The target is a DUF982 domain-containing protein from the Rhizobium/Agrobacterium group.

Target sequence: MLLFNQPIFLDRGRYVQEIATLEDALDFLEEWPENKRDLAYETVASACLKAYAGVFPQDAAEAAFRKFARRNGILTSGDLLPLLSRRTHGHNVGGR

Starting minibinder: MNKEYRAFVKRVVRESKEAGYSKAEIGIDFAFALHEKGIKMSKKARKILLDLVMIVPKYSEEDIIDALEKFLEENGLEISDDEEEQ

Computed backbone of the complex, before any changes:
């Protein structure tokens, strides 16, 4: 029961990273720069760790991680996966 | 007695419910709201907050509001600002 209800897609600049499980989220958070581990980071990391341990609702941890990604400007849509791998083009491919 | 604390907590709860979030997400939203307002708190206060957020799912909404308000009171946090009242 580690699977998110909806995968979370992160804009990593040259590619889009999919976070589909609590394990994926925890792995990402372990890589977060230590000098940027503020209250928002601590909240989402605690929620994900507790959810992984089965003592906090997984839905809430998923939502917390999504909010963390949004607040850090890396949340993106899976519909843009090919376009985001080429971020230097902007958004004129097929969109109006 | 600080009615601004309760008003702030109730706003967070209302906005979380309007977004369709579960009761567990209210505590998370509260922590994020404090962070967004740039509220400074000690390491001790931050640890208490995180522990409180993780137990929120065990309480009724009313008890959550009371607990979050009490947290603000006990830690003397500056929540009231010039933009809070429109």
């Amino acid at each position: 029961m580690l699977l998110f209800n909806q995968p979370i897609f992160l804009d990593r600049g040259r590619y889009v990273q999919e976070i589909a499980t609590l394990e994926d989220a925890l792995d990402f958070l372990e890589e977060w720069p230590e000098n940027k581990r503020d209250l928002a980071y601590e909240t989402v990391a605690s929620a994900c760790l507790k959810a992984y341990a089965g003592v906090f609702p997984q839905d809430a941890a998923e939502a917390a991680f999504r909010k963390f990604a949004r607040r850090n400007g890396i949340l993106t849509s899976g519909d843009l996966l090919p376009l985001l791998s080429r971020r230097t083009h902007g958004h004129n491919v097929g969109g109006r | 007695m600080n009615k601004e604390y309760r008003a702030f907590v109730k706003r967070v709860v209302r906005e979380s419910k309007e977004a369709g979030y579960s009761k567990a997400e209210i505590g998370i939203d509260f922590a994020f709201a404090l962070h967004e307002k740039g509220i400074k708190m000690s390491k001790k206060a931050r640890k208490i907050l995180l522990d409180l957020v993780m137990i929120v799912p065990k309480y009724s909404e009313e008890d959550i509001i009371d607990a979050l308000e009490k947290f603000l009171e006990e830690n003397g946090l500056e929540i009231s600002d010039d933009e809070e009242e429109q």

All structures and binding outcomes here are computed, not measured.

Q: The starting design is the first incumbent, the design to beat. In its second helix, F32 rests against target A40, T43, K67, F68 and R71, while H35 hydrogen-bonds to target D38 and touches L39 and A40. Weaker or stronger: the binder with F to Y at position 32 and H to R at position 35?

A: Much weaker, by prediction. No reliable pose emerges, so the cause is uncertain. The added hydroxyl may lack a partner, or the arginine may be repelled by target R71.

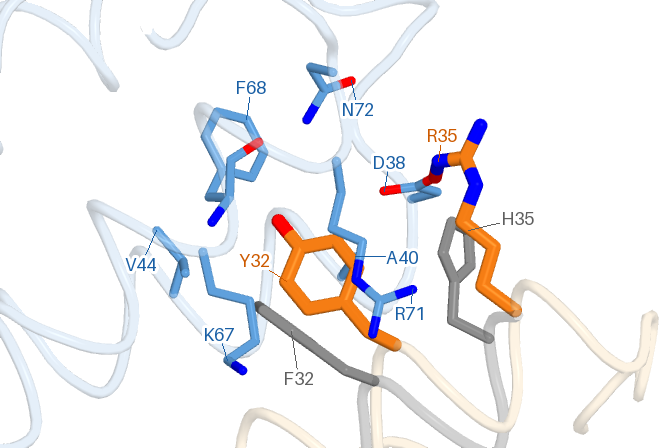
F to Y at position 32 and H to R at position 35 (old side chains gray, new orange), with target residues including D38, F68 and R71 in blue. The close-ups each come from a single predicted structure, whose polar contacts are dashed; the description keeps to bonds found in a majority of the models.

Q: Besides F32, the binder has E36 salt-bridged to target R71 and, in its third helix, L50 against target E42 and T43. Will the target be bound less tightly after F to H at position 32, E to Q at position 36 and L to N at position 50?

A: Yes, far less tightly in the model, which cannot place the binder with confidence. Making two hydrophobic contact residues polar is a plausible cause.

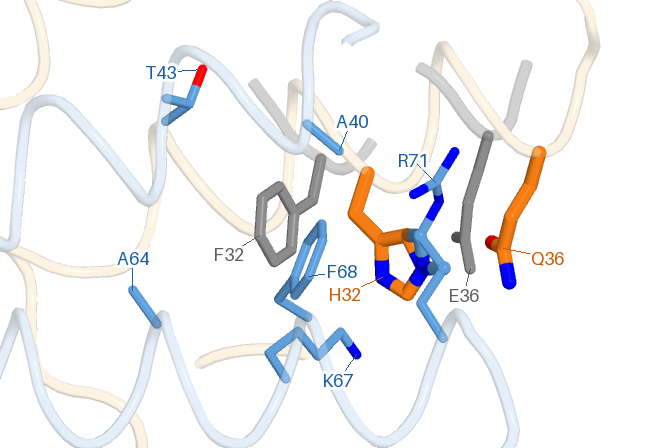
F to H at position 32 and E to Q at position 36, with target K67, F68 and R71.

Q: Binder D29 forms a salt bridge with target K67, which binder F32 also touches. Would D to N at position 29 and F to L at position 32 be a gain or a loss?

A: Neither one: predicted binding is similar, and the incumbent stays. Binder N29 hydrogen-bonds to target K67, L32 reaches only target A40 and K67, and binder Y21 loses its contact. A neutral amide and a smaller hydrophobic side chain apparently suffice.

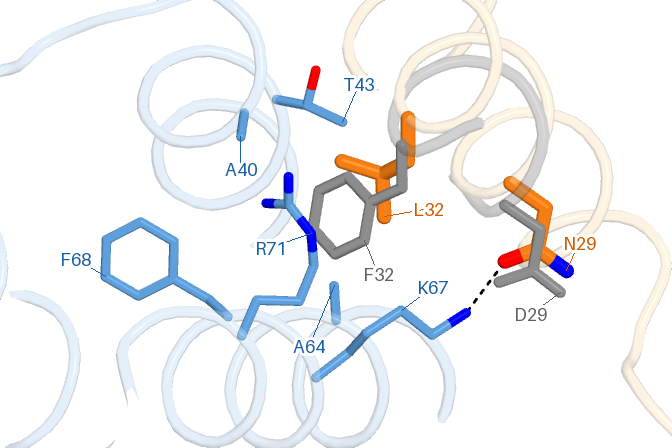
D to N at position 29 and F to L at position 32, with target A40, K67 and F68.

Q: Binder I28 sits among target T43, F56, A60 and A64, and binder A31, a turn along, touches T43 too. How would I to Y at position 28 and A to H at position 31 change engagement with the target?

A: They greatly weaken predicted engagement, leaving no trustworthy pose. Both side chains grow, probably too much for a place where the helices meet closely.

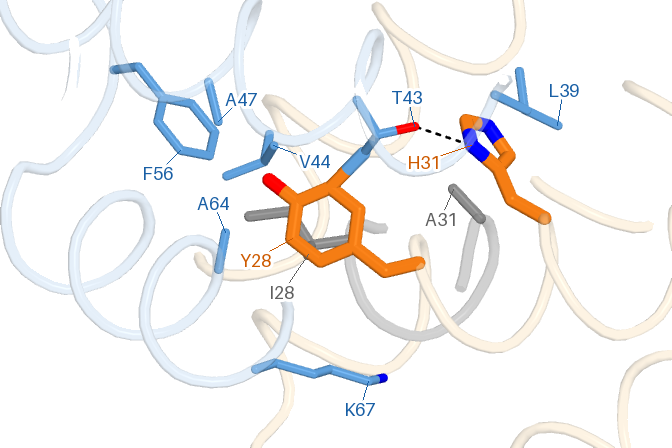
I to Y at position 28 and A to H at position 31, with target T43, F56 and A64.

Q: Binder H35 bonds to target D38, while binder R46, in the third helix, touches target L39 and pairs with E42. What's the verdict on H to E at position 35 and R to L at position 46?

A: Neutral, with computed binding about unchanged. Binder E35 gains a salt bridge to target R71 and a hydrogen bond to the L39 backbone, but lies near the like-charged D38. Binder L46 touches target E42 without a salt bridge. Gains and losses may cancel.

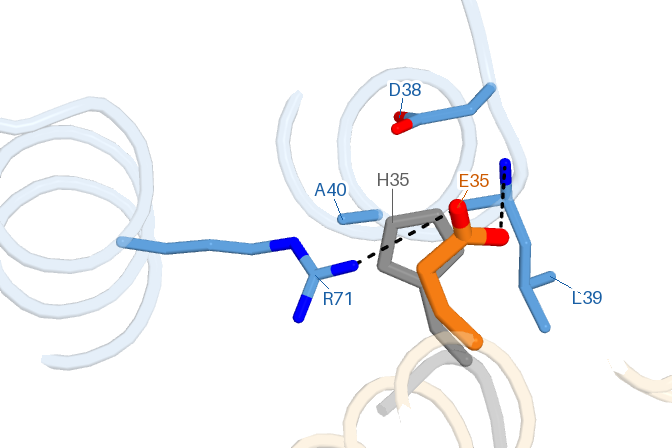
H to E at position 35, with target D38, L39 and R71.

Q: Two turns beyond R46 and its salt bridge, binder M54 lies against target S46, A47, K50 and F56. Weaker or stronger: the binder with R to Y at position 46 and M to E at position 54?

A: Far weaker in the prediction, with no dependable pose. The previous round tolerated losing R46, so suspicion falls on tyrosine's bulk or on putting a charge beside target A47 and F56.

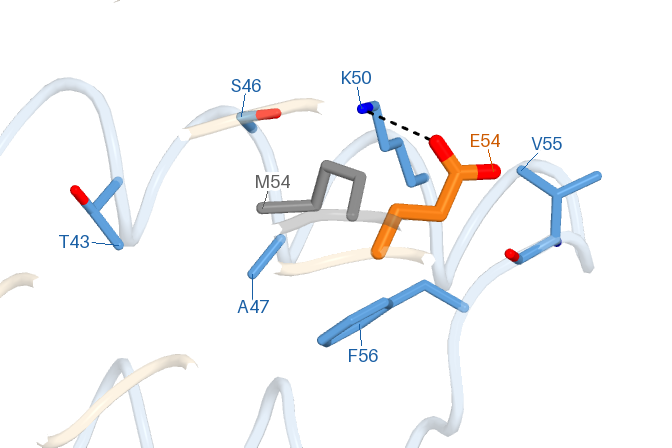
M to E at position 54, with target A47, K50 and F56.

Q: Binder I28 and A31 both meet target T43, and H35 meets target D38. Will the target be bound less tightly after I to D at position 28, A to L at position 31 and H to E at position 35?

A: Yes, predicted binding falls sharply, and the pose is unresolved. Binder E35 was tolerated earlier, so a buried charge at 28 or crowding at 31 seems likelier to be responsible.

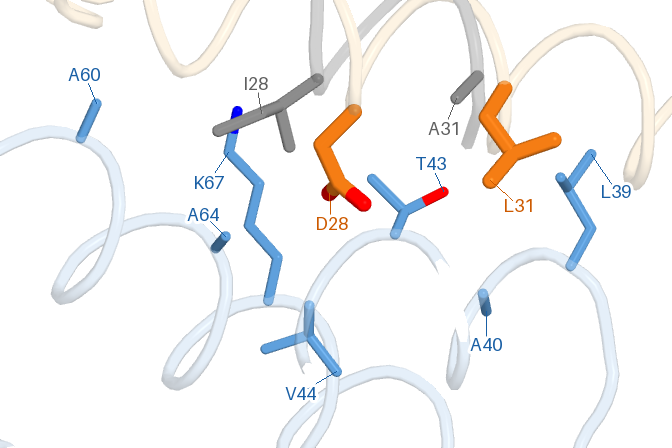
I to D at position 28 and A to L at position 31, overlaid on the earlier pose, with target T43, A60 and A64.

Q: The binder's loop residue Y21 shares target K67 with F32, and binder A24 touches target F56 and P57. What's the verdict on Y to L at position 21, A to M at position 24 and F to I at position 32?

A: Unfavourable, with much weaker modelled binding and no settled pose. Methionine may crowd the target's loop, or isoleucine, branching near the backbone, may fit worse than leucine did.

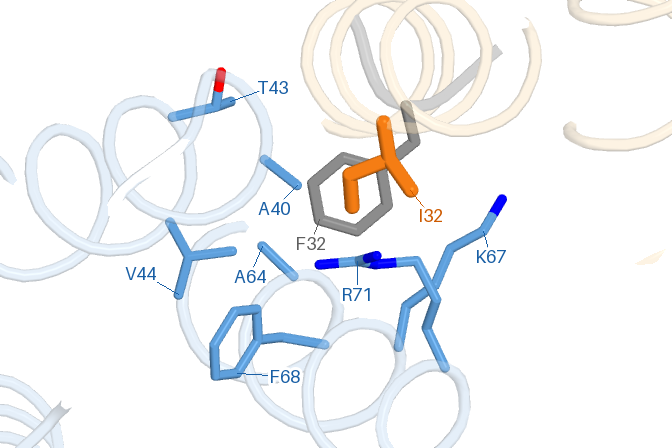
F to I at position 32, with target A40, T43 and F68.

Q: Binder A31 and L50 both contact target T43, and E36 pairs with target R71. Would A to G at position 31, E to Q at position 36 and L to Q at position 50 be a gain or a loss?

A: A large predicted loss, with no credible pose to explain it. Glycine may loosen the helix, and both it and Q50 would thin the nonpolar cover over target T43.

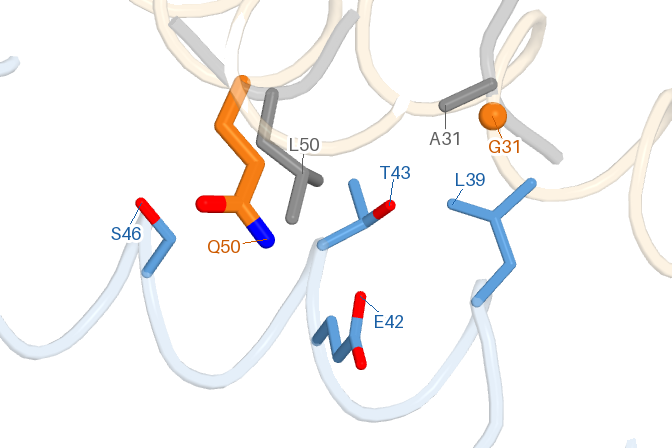
A to G at position 31 and L to Q at position 50, with target L39, E42 and T43.

Q: Binder H35 lies against target D38, L39 and A40, while binder P57, in the third helix, touches the target's F56 and its own P57. How would H to N at position 35 and P to W at position 57 change engagement?

A: They strengthen predicted engagement, and this variant becomes the incumbent. Binder N35 keeps histidine's contacts and adds a hydrogen bond to the target's L39 backbone. Binder W57 meets the same loop residues as proline did, probably with a broader surface. Either mutation, or both, could be responsible.

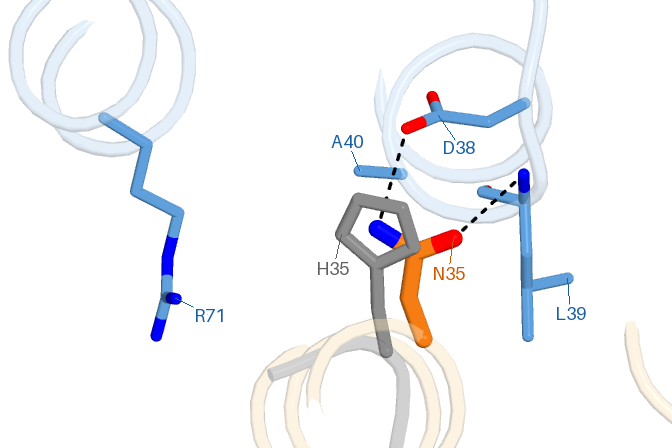
H to N at position 35, with target D38, L39 and A40.

Q: In this incumbent, Y21 leans on target K67, and I28 nestles among target T43, F56, A60 and A64. Weaker or stronger: the binder with Y to I at position 21 and I to F at position 28?

A: Much weaker, as computed. Binder I21 makes no lasting contact, and F28 touches target T43, A64 and K67, leaving F56 and A60. Binder A24 loses target F56, and F32 loses target T43 and F68, suggesting that the new ring wedges the surfaces apart.

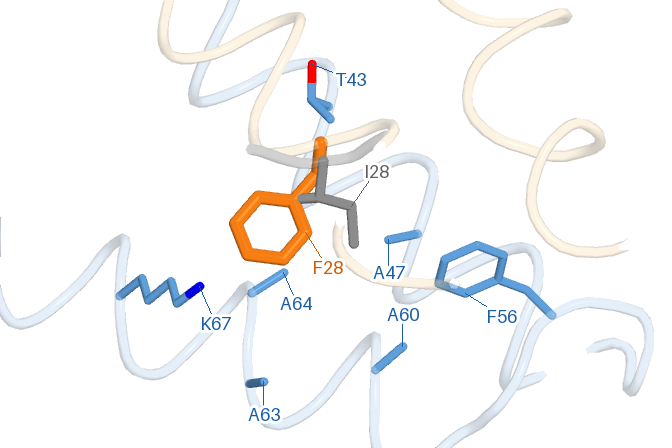
I to F at position 28, with target T43, F56, A64 and K67.

Q: Binder N2, in a loop, has no steady partner on the target, whereas E36 rests on target R71 and pairs with its charge. Will the target be bound less tightly after N to S at position 2 and E to D at position 36?

A: No, about equally tightly in the model. Binder D36 keeps the salt bridge, and F32 trades target F68 for V44. The shorter acid seems to reach far enough.

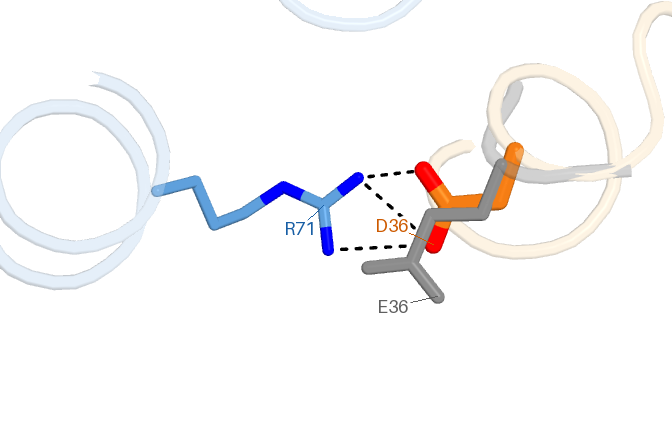
E to D at position 36, with target R71.

Q: Binder E36 pairs with target R71, but neighbouring binder K37 makes no regular contact. What's the verdict on E to N at position 36 and K to A at position 37?

A: Neutral, with little predicted change. Binder N36 hydrogen-bonds to target R71 and binder A37 stays unengaged, so the salt bridge looks dispensable.

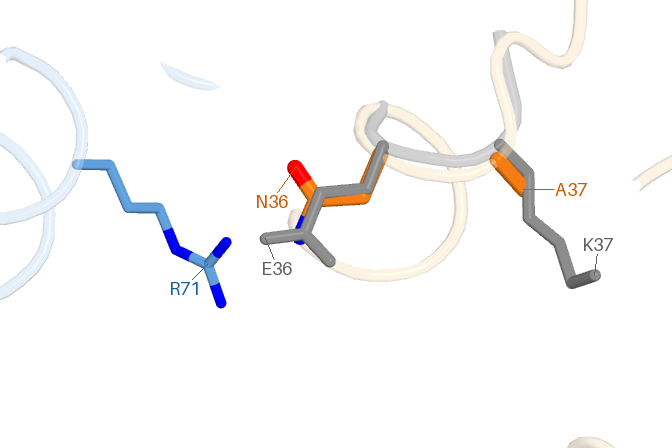
E to N at position 36 and K to A at position 37, with target R71.

Q: Binder A24 touches target F56 and P57, E25 touches target A60 and A63, and I28 also meets F56 and A60. Would A to L at position 24, E to M at position 25 and I to K at position 28 be a gain or a loss?

A: A heavy loss is predicted, and the binder's placement is uncertain. Burying lysine in a largely nonpolar site is a likely cost, though leucine at 24 could also crowd it.

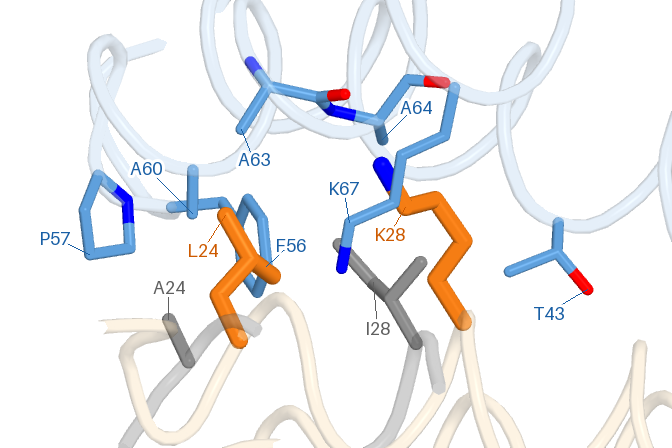
A to L at position 24 and I to K at position 28, overlaid on the earlier pose, with target F56, P57 and A60.

Q: Binder E36 and R46 form salt bridges with target R71 and E42, respectively. How would E to D at position 36 and R to E at position 46 change engagement?

A: They leave modelled engagement about unchanged. Binder D36 keeps its bridge, E46 only grazes target L39 and E42, and F32 loses target F68. Position 46 may be exposed enough for like charges to avoid each other.

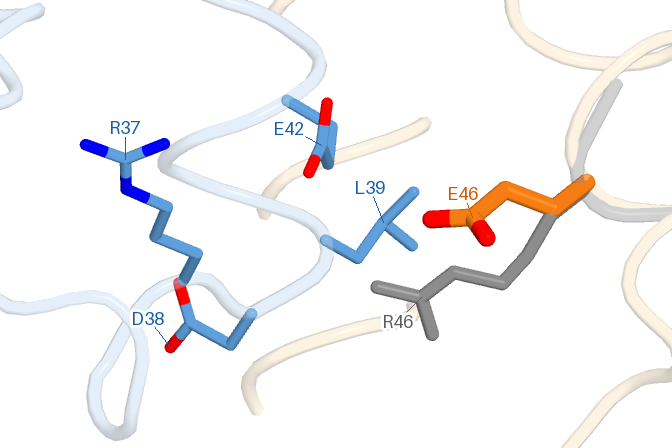
R to E at position 46, with target L39 and E42.

Q: Binder E25 touches target A60 and A63, D29 pairs with target K67, and L50 covers target E42 and T43. Weaker or stronger: the binder with E to A at position 25, D to A at position 29 and L to V at position 50?

A: Neither, by prediction. Binder A25 just brushes target A60 and binder A29 loses contact, but V50 keeps leucine's partners. Target L39 exchanges binder R46 for A31, and target K67 loses binder Y21. The acids appear optional, and valine seems hydrophobic enough.

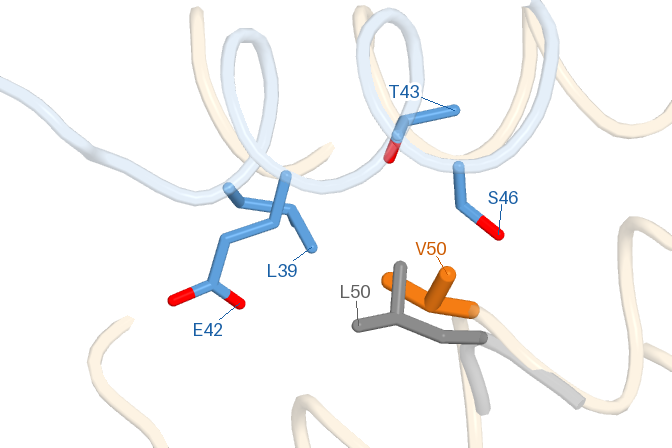
L to V at position 50, with target E42 and T43.

Q: The incumbent still differs from the start only by N35 and W57. Its N2 has no stable contact, E25 touches target A60 and A63, and M54 meets target S46, A47, K50 and F56. Will the target be bound less tightly after N to S at position 2, E to D at position 25 and M to G at position 54?

A: No, more tightly in the prediction, making this the incumbent. Binder S2 remains unengaged, while D25 keeps target A60 and gains a salt bridge to K67. Binder G54 only skims target K50, V55 and F56, binder L50 gains a backbone hydrogen bond to target K50, and A24 loses target F56. Removing methionine may let that lysine approach, but no mutation's share is isolated.

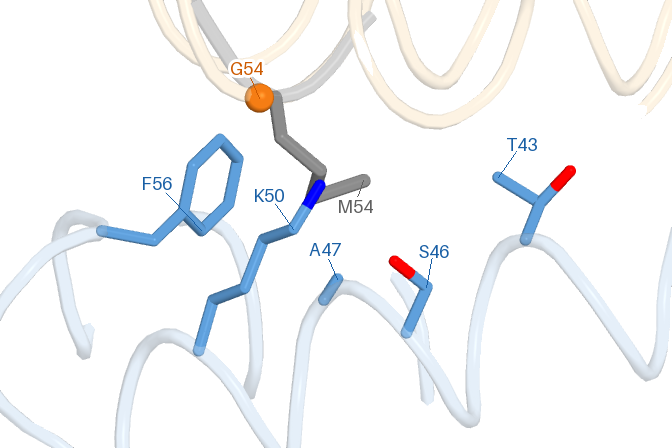
M to G at position 54, with target S46, K50 and F56.

Q: Which design comes out best overall?

A: This last incumbent, carrying S2, D25, N35, G54 and W57, is predicted to bind far better than the start, with a confidently modelled interface.

Final sequence: MSKEYRAFVKRVVRESKEAGYSKADIGIDFAFALNEKGIKMSKKARKILLDLVGIVWKYSEEDIIDALEKFLEENGLEISDDEEEQ

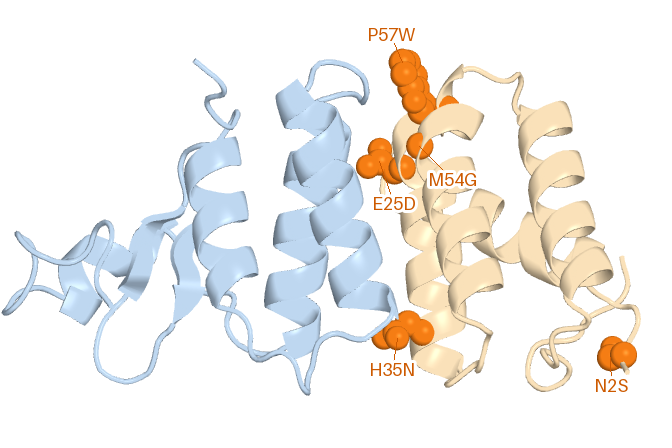
The final complex, with the target pale blue, the binder pale orange and side chains that differ from the start as orange spheres.

Q: What does this target want from a binder?

A: The predictions favour a closely fitted hydrophobic centre, although every round combined mutations, so individual preferences are inferences. Binder I28, A31, F32 and L50 surround target T43, with I28 also reaching F56, A60 and A64. Leucine at 32 and valine at 50 appear tolerable.

Around that centre, they favour binder N35 hydrogen-bonding to target D38 and the L39 backbone, together with W57 against target F56 and P57. They also favour binder D25 pairing with target K67, together with glycine at 54. The salt bridges from binder positions 29, 36 and 46 each look expendable.

They argue against aromatic or charged residues at binder position 28, replacing alanine at 24 or 31, polar amides at 50, glutamate at 54, and tyrosine, histidine or isoleucine at 32. Each appears only in designs predicted to bind far more weakly.